Side-chain edits in a nanobody designed against EthD

The target is the ethyl tert-butyl ether degradation protein EthD from Pseudomonadota: MFIRCAFFQGNVKPGMEDAFNRYIRDNLVPLWTRFPGAQEVRVLRQVESDVADPHFGMVLSVRYPSREAIEIALASEVRMKSKEVSKDMIAMFDGTVFHTVFSADEYALPTD

The starting nanobody, numbered sequentially along its chain, is: EVQLVESGGGLVQAGGSLRLSCVASGIDISSLAMAWYRQPPGNERDWVATIYRSYANYADSVKGRFTVSRDNAKNTLYLQMNSLEPEDTATYYCWDDKNDIWGQGTLVTVSS

This is the structural model for those sequences.
């Protein structure tokens, strides 16, 4: 399986944390969860790190069954809408956004 | 410096065809998501089509009539527009997803 992450390296602008979180919940999550082929969408917040840098104000994580599914999602109309809508979110953020695709192996936990 | 230059617009009668070109410089479009948008007179920009690697997707209003393609050797994005309707009248823009760069636009006018 594959996971595409958007890493928001930096910080939400001072005093905008609540607006940033509300905007994502109300305007972007409804779009991200409709990406074709997406199997799971996670919006991650950094709560601690053992290094000072980098700091991630947010990580968007989307799981897909294949790399082909990612390519279809990135060309989708809903994804294009999400890019337009995300401009207001990015305006509340001081930092950079980059994307990484991971291949992932999943392992069952022992029973008992 | 990254630049996108659209061409191929003009006046055409309903039912006609046009092929738009977008020549890129300063970037290699072969590995990028590229899109066409259009802005009808007095309206906001609307998404038309996206191409990423081997996948293309279209707005419902243009499916079956428009085809997006690219020539990587010429670093050029194309939009083939067939069965044009007066509602297709707009300024057409190409767009580079990664850098969020727009071309200057090319006007298409479809007369009835």
């Amino acid at each position: 399986m594959f996971i595409r992450c958007a890493f928001f390296q930096g910080n939400v602008k001072p005093g905008m944390e609540d607006a940033f979180n509300r905007y994502i919940r109300d305007n972007l999550v409804p779009l991200w969860t409709r990406f074709p082929g997406a199997q799971e969408v996670r919006v991650l917040r950094q709560v601690e790190s053992d290094v000072a840098d980098p700091h991630f104000g947010m990580v968007l994580s989307v799981r897909y069954p294949s790399r082909e599914a990612i390519e279809i999602a990135l060309a989708s109309e809903v994804r294009m809408k999400s890019k337009e809508v995300s401009k207001d979110m990015i305006a509340m953020f001081d930092g950079t956004v980059f994307h990484t695709v991971f291949s992932a192996d999943e392992y069952a936990l022992p029973t008992d | 410096e990254v630049q996108l230059v659209e061409s191929g617009g003009g006046l055409v009668q309903a039912g006609g065809s046009l092929r738009l070109s977008c020549v890129a410089s300063g970037i290699d479009i072969s590995s990028l998501a590229m899109a066409w948008y259009r802005q009808p007179p007095g309206n906001e920009r609307d998404w038309v089509a996206t191409i990423y690697r081997s996948y293309a997707n279209y707005a419902d209003s243009v499916k079956g009539r428009f085809t997006v393609s690219r020539d990587n050797a010429k670093n050029t994005l194309y939009l083939q527009m067939n069965s044009l309707e007066p509602e297709d009248t707009a300024t057409y823009y190409c767009w580079d997803d990664k850098n969020d760069i727009w071309g200057q636009g090319t006007l298409v006018t479809v007369s009835s």

All structures and binding outcomes described here are computed, and none has been measured.

(1) Ala33→Ile in CDR1 and Tyr55→Arg in CDR2 give a large predicted gain over the starting nanobody. Ala33 has no stable contact, whereas isoleucine reaches the target's Leu74. Arg55 keeps the tyrosine's packing against the target's Glu68, Glu71 and Ile72, and replaces a hydrogen bond to Glu68 with salt bridges to these glutamates. Added hydrophobic contact and complementary charge may each contribute. This mutant becomes the parent.

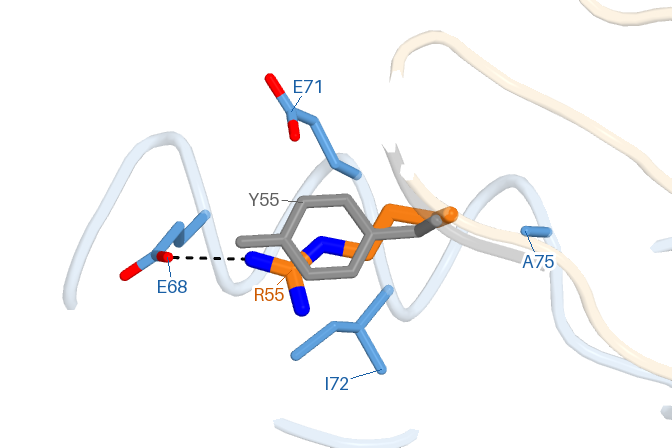
Tyr55→Arg beside Glu68, Glu71, Ile72 and Ala75, with the old side chain in gray, the new one in orange and target residues in blue. These views use one predicted model apiece and draw its polar contacts as dashes; only those that persist from model to model count as bonds in the text.

(2) With Arg53→Lys and Asn57→Asp, both in CDR2, predicted affinity is higher. Like the arginine, Lys53 forms a salt bridge with the target's Glu71 while lying near the like charge of its Arg67. Position 57 exchanges a hydrogen bond to the target backbone at Ala75 for one at Glu77, and now rests against Ser76. The binder's Tyr37 and Trp95 also meet the target's Met80. The edits cannot be credited separately, and both are carried forward.

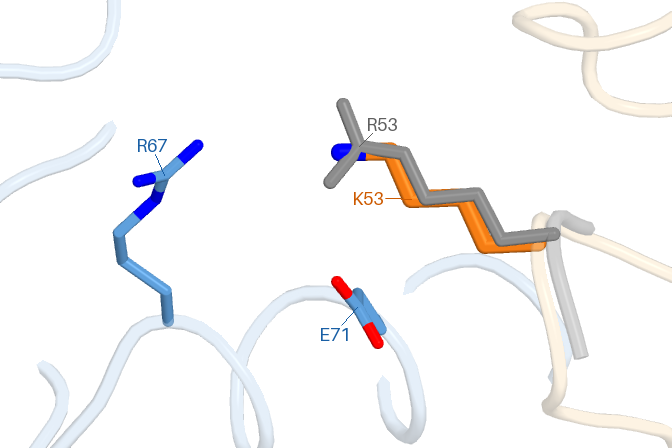
Arg53→Lys with target Arg67 and Glu71.

(3) Asp97→Thr in CDR3 is predicted to weaken binding. The aspartate forms salt bridges with the target's Arg79 and Lys83, and its backbone hydrogen-bonds to Lys83. Threonine offers only a hydrogen bond to Arg79. New contacts elsewhere do not compensate, which suggests that this basic patch calls for a negative charge. The parent is retained.

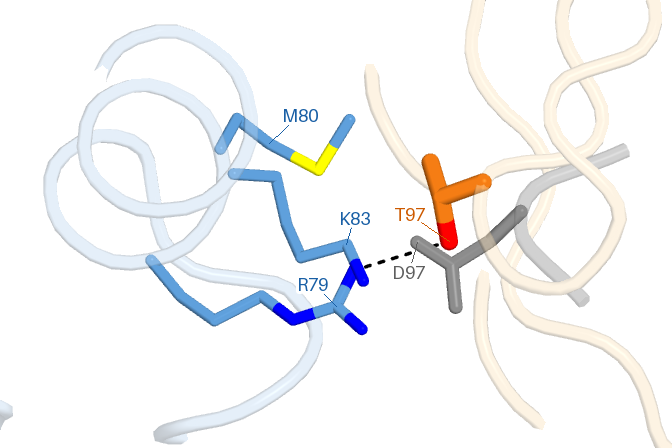
Asp97→Thr with target Arg79, Met80 and Lys83.

(4) A large predicted loss follows Tyr52→Ser and Ala56→Arg in CDR2, and the pair is dropped. Tyr52 lies against the target's Glu71 and Leu74; serine hydrogen-bonds to Glu71 but no longer reaches the leucine. Ala56 grazes the target's Ala75, while arginine finds no lasting partner. The binder's Lys53 also loses its salt bridge. New hydrogen bonds from the loop to Glu71 seem a poor exchange for ring packing and charge pairing.

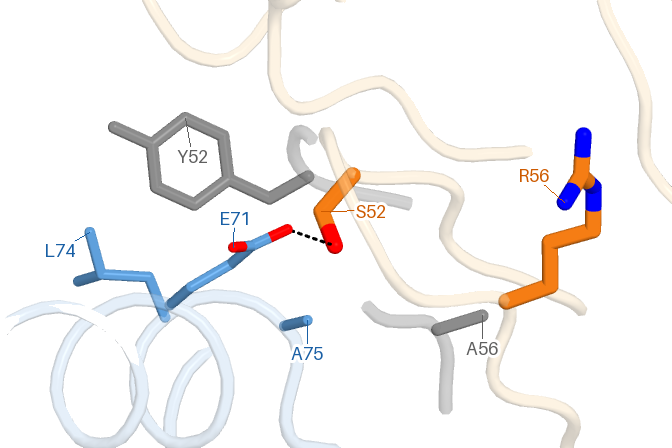
Tyr52→Ser and Ala56→Arg with target Glu71, Leu74 and Ala75.

(5) Asp57→Arg makes predicted affinity much lower, so the parent stands. Arginine leans on the target's Ala75, giving up the contact with Ser76 and the hydrogen bond to the Glu77 backbone. A short hydrogen-bond acceptor probably suits this backbone site better than a long donor, despite the glutamate's negative charge.

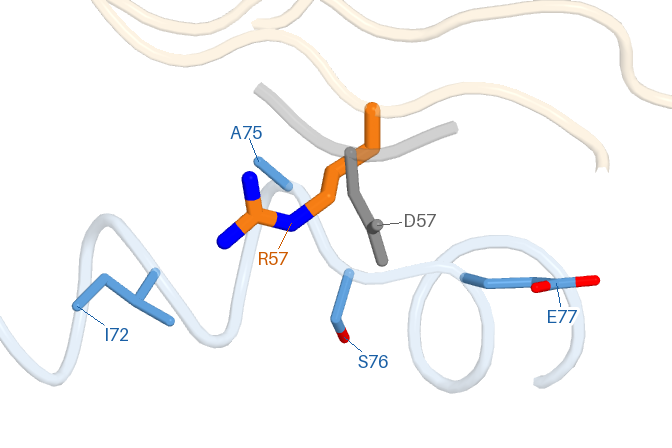
Asp57→Arg with target Ile72, Ala75, Ser76 and Glu77.

(6) Ser54→Glu in CDR2 leaves predicted affinity essentially unchanged and is not adopted. Serine only brushes the target's Glu71, and glutamate makes no persistent contact, so little appears to be at stake.

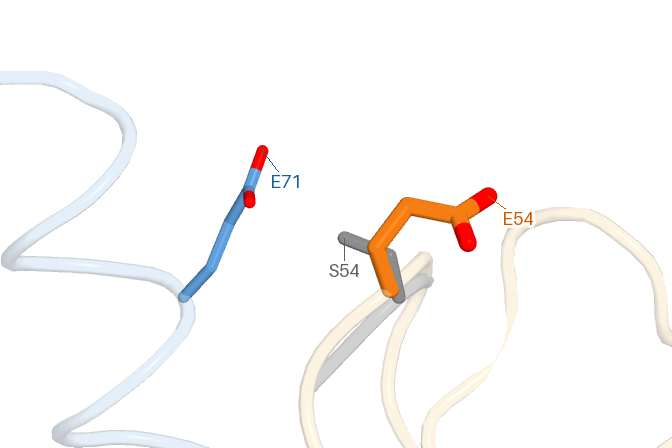
Ser54→Glu with target Glu71.

(7) Ile33→Arg with Asp97→Glu is predicted to weaken binding greatly. The mutant has no reliably modelled binding mode and is discarded. Arginine puts a charge where isoleucine meets the target's hydrophobic Leu74, and glutamate lengthens the acid that pairs with its Arg79 and Lys83. Either could be responsible.

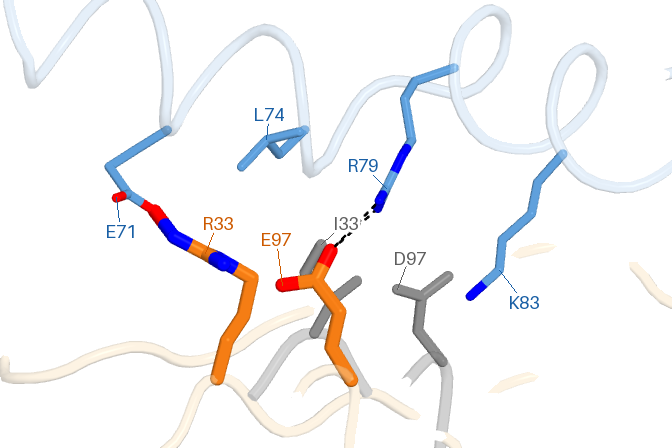
Ile33→Arg and Asp97→Glu with target Glu71, Leu74, Arg79 and Lys83.

(8) Predicted affinity is lower with Lys53→Gly and Tyr58→Asn in CDR2. Glycine cannot keep the lysine's salt bridge to the target's Glu71, and the binder's Arg55 loses its bridge to that residue too. Asn58 lacks even the tyrosine's marginal contact with the target's Glu77. Lost charge pairing plausibly outweighs any relief from repulsion by the target's Arg67. Neither edit is kept.

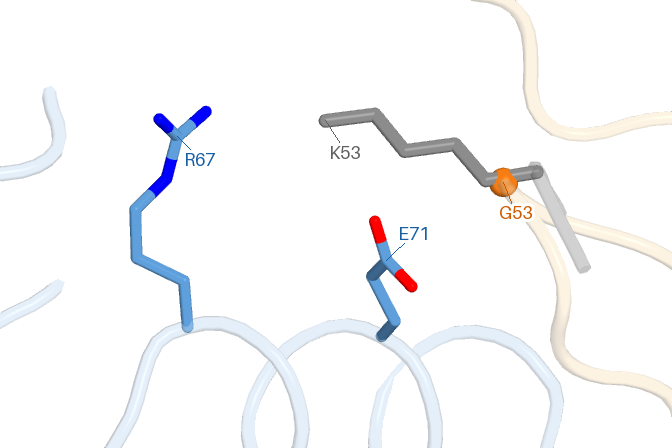
Lys53→Gly with target Arg67 and Glu71.

(9) Ser54→Asn and Asp97→Phe produce a large predicted loss, and the parent remains. The complex is too uncertain for contacts to be assigned. Ser54 is peripheral, so the likelier cause is the replacement of an acid by an uncharged ring facing the target's Arg79 and Lys83.

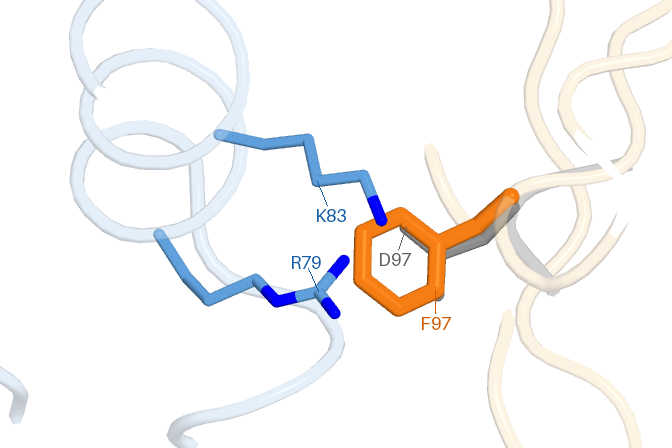
Asp97→Phe, laid onto the parent's pose, with target Arg79 and Lys83.

(10) The mutant carrying Ile33→Leu and Lys53→Gln has lower predicted affinity and is set aside. Leucine preserves contact with the target's Leu74 and adds Met80, but the binder's Tyr37 and Trp95 lose touch with that methionine. Glutamine still lies against the target's Glu71 without the salt bridge. Altered packing, lost charge or both may account for the result.

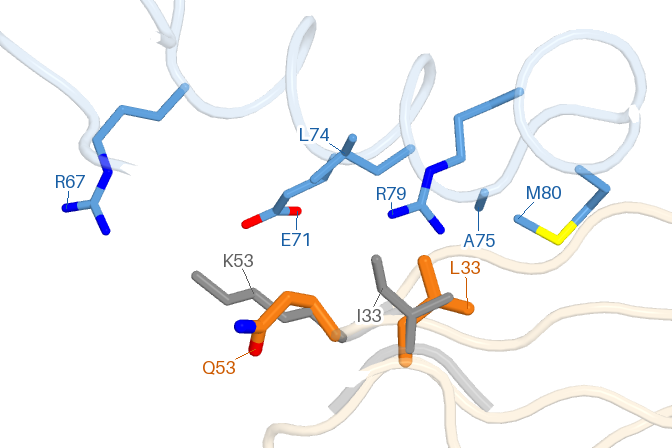
Ile33→Leu and Lys53→Gln with target Arg67, Glu71, Leu74, Ala75, Arg79 and Met80.

(11) For Ser54→Ile with Asp97→Ser, predicted affinity is far lower, and no dependable pose emerges. Serine can hydrogen-bond but cannot balance the charge of the target's Arg79 and Lys83. That fits the loss with Thr97, although Ile54 may add to it. The parent is unchanged.

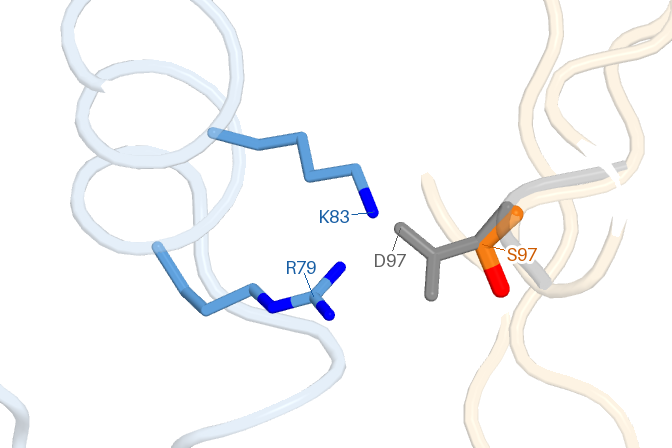
Asp97→Ser, laid onto the parent's pose, with target Arg79 and Lys83.

(12) Thr50→Ser in CDR2 is predicted to strengthen binding. Threonine touches the target's Ala75 and Met80, and serine only Met80. Around it, the binder's Ile33 now reaches Met80, Tyr52 reaches Ala75, and Asp100 in CDR3 forms a salt bridge with the target's Lys87, although Tyr37 leaves Met80. The binder's Asp60 also no longer sits near the like charge of the target's Glu77. Removing a methyl group may let the surfaces settle together. This mutant becomes the parent.

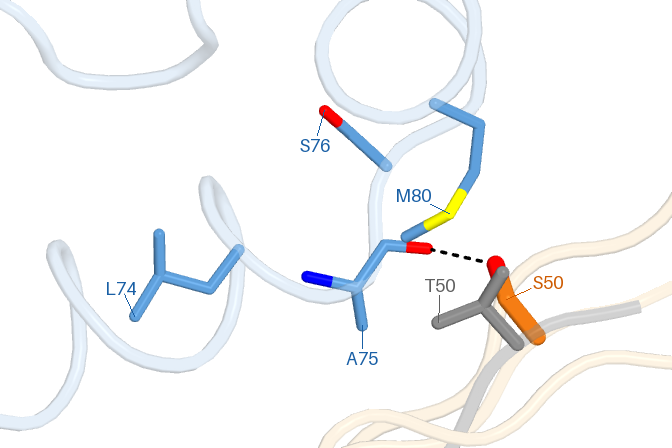
Thr50→Ser with target Leu74, Ala75, Ser76 and Met80.

(13) Arg55→Tyr and Asp57→Pro bring a large predicted loss and are not retained. In this parent Arg55 packs against the target's Glu71 and Ile72 without salt bridges, and tyrosine does the same. Proline touches the target's Ala75 but gives up Ser76 and the hydrogen bond to the Glu77 backbone. The binder's Ile33 and Ser50 also leave Met80, and Tyr52 leaves Ala75. The resemblance to Asp57→Arg points toward position 57, without clearing the tyrosine.

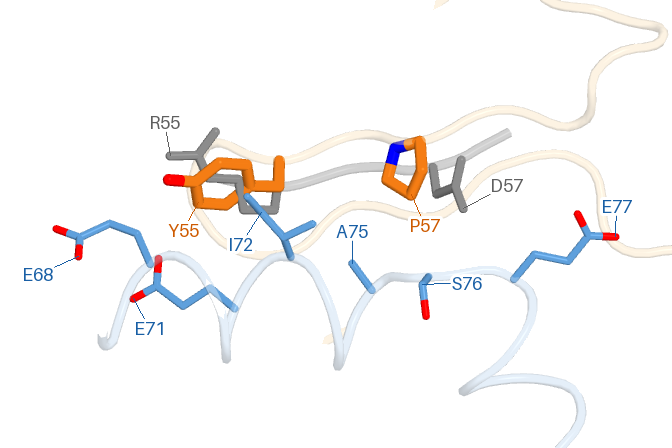
Arg55→Tyr and Asp57→Pro with target Glu68, Glu71, Ile72, Ala75, Ser76 and Glu77.

(14) Ser54→Lys with Asp97→Gly is predicted to weaken binding sharply, so the parent is kept. The binder cannot be placed with confidence. Glycine leaves no side chain to pair with the target's Arg79 and Lys83, a likely explanation, though the effect of Lys54 is not isolated.

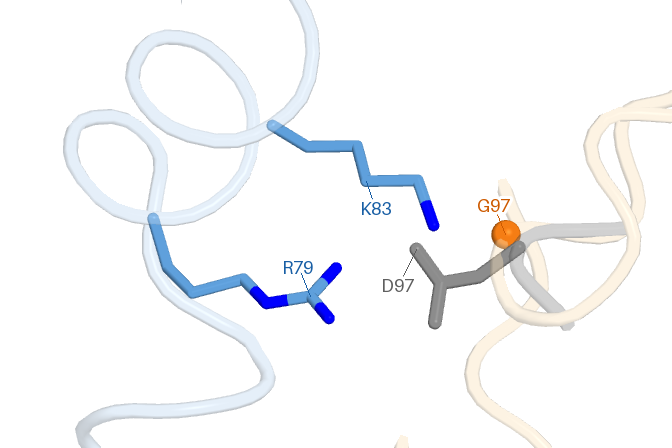
Asp97→Gly, laid onto the parent's pose, with target Arg79 and Lys83.

(15) Predicted affinity is much lower with Ile33→Met and Ser50→Thr, and the mutant is dropped. It yields no trustworthy pose. Both positions contact the target's Met80 in the parent, so the edits may jointly disturb that packing. Earlier parents accommodate Thr50, making the reversion alone an unlikely explanation.

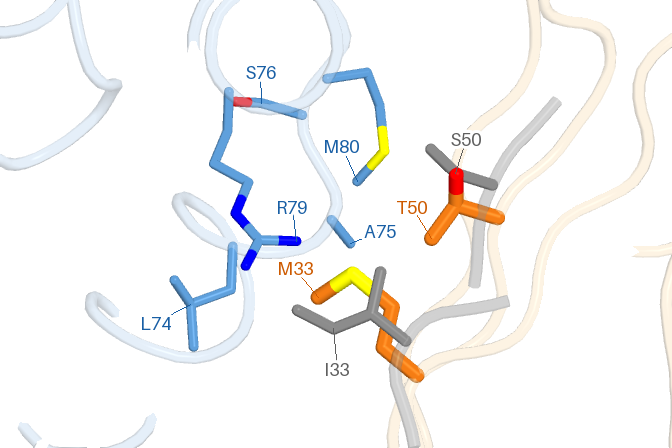
Ile33→Met and Ser50→Thr with target Leu74, Ala75, Ser76, Arg79 and Met80.

(16) Ser50→Asp causes a large predicted loss, with no credible placement on the target. Serine sits against the target's nonpolar Met80, where a carboxylate would probably be shielded from water without a compensating charge. Ser50 stays.

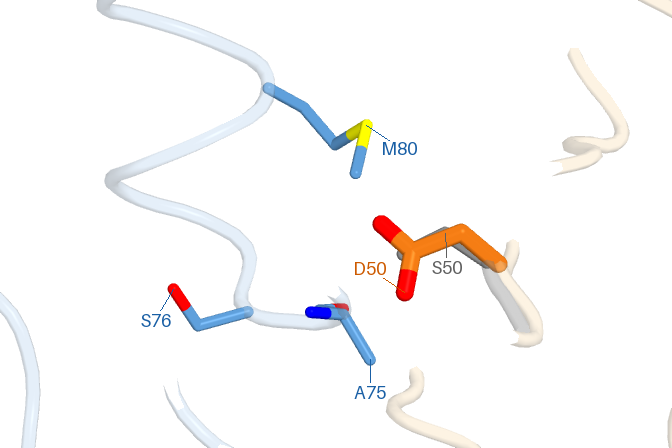
Ser50→Asp, laid onto the parent's pose, with target Ala75, Ser76 and Met80.

(17) Ile33→Met alone is predicted to weaken binding substantially and is not adopted. Methionine keeps contact with the target's Met80 but loses Leu74. The binder's Tyr52 also parts from the target's Ala75, and Asp100 from Lys87. Hydrophobicity by itself seems insufficient here, with the branched isoleucine fitting better than a flexible chain. This edit could explain much of the loss in mutant 15.

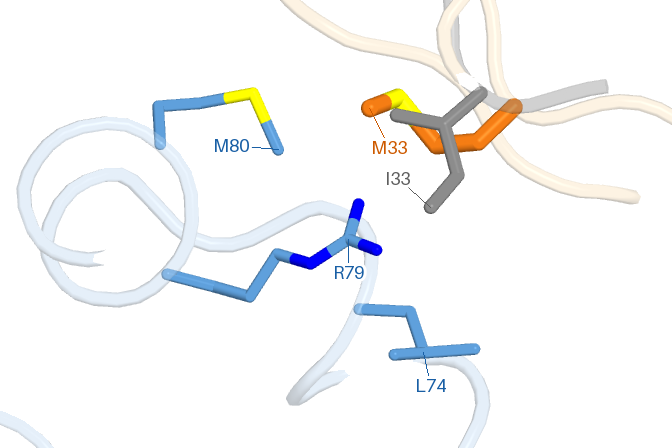
Ile33→Met with target Leu74, Arg79 and Met80.

(18) Ser54→Tyr has no appreciable effect on predicted affinity, and the parent is retained. The ring makes no steady contact in place of serine's glancing one with the target's Glu71. As with glutamate, a larger side chain apparently finds nothing to engage.

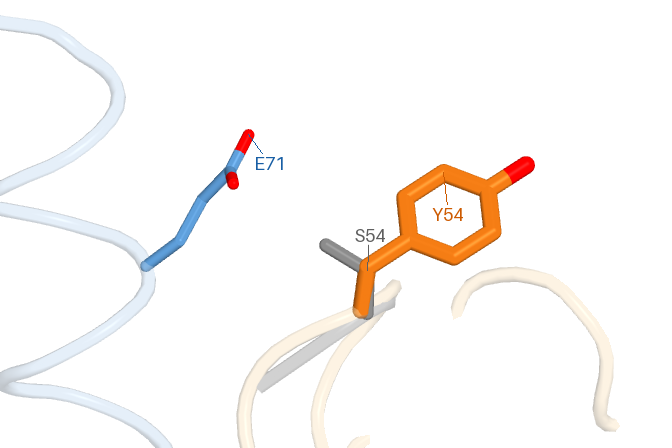
Ser54→Tyr with target Glu71.

The best design overall is mutant 12, which carries Ala33→Ile, Thr50→Ser, Arg53→Lys, Tyr55→Arg and Asn57→Asp. Its interface is confidently modelled, and its predicted affinity is far higher than that of the starting nanobody.

Its sequence is: EVQLVESGGGLVQAGGSLRLSCVASGIDISSLIMAWYRQPPGNERDWVASIYKSRADYADSVKGRFTVSRDNAKNTLYLQMNSLEPEDTATYYCWDDKNDIWGQGTLVTVSS

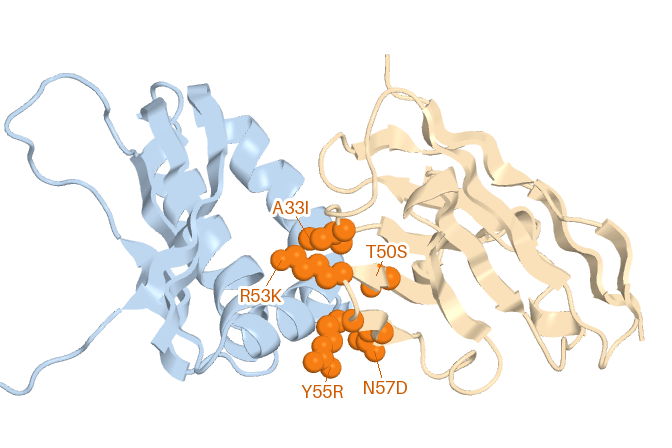
The final complex, with the target in pale blue, the binder in pale orange and side chains that differ from the start as orange spheres.

On this largely helical site, the predictions favor close hydrophobic packing flanked by complementary charges. The target's Leu74, Ala75 and Met80 are best met by a branched isoleucine at binder position 33, a small neutral serine at 50 and a tyrosine ring at 52, the last tested only alongside another edit. The binder's Trp47 and Trp95 also cover Met80 but are never varied.

Around this core, the predictions favor Asp97 opposite the target's Arg79 and Lys83, with the untested Asp100 pairing with Lys87. The target's Glu71 appears to prefer basic neighbours at binder positions 53 and 55, although only Lys53 keeps a salt bridge in the final model. The backbone at the target's Glu77 is suited by a short acceptor, Asp57. Binder position 54 tolerates glutamate or tyrosine without predicted benefit. The clearest edits to avoid are methionine at 33, aspartate at 50, arginine at 57 and removal of the negative charge at 97.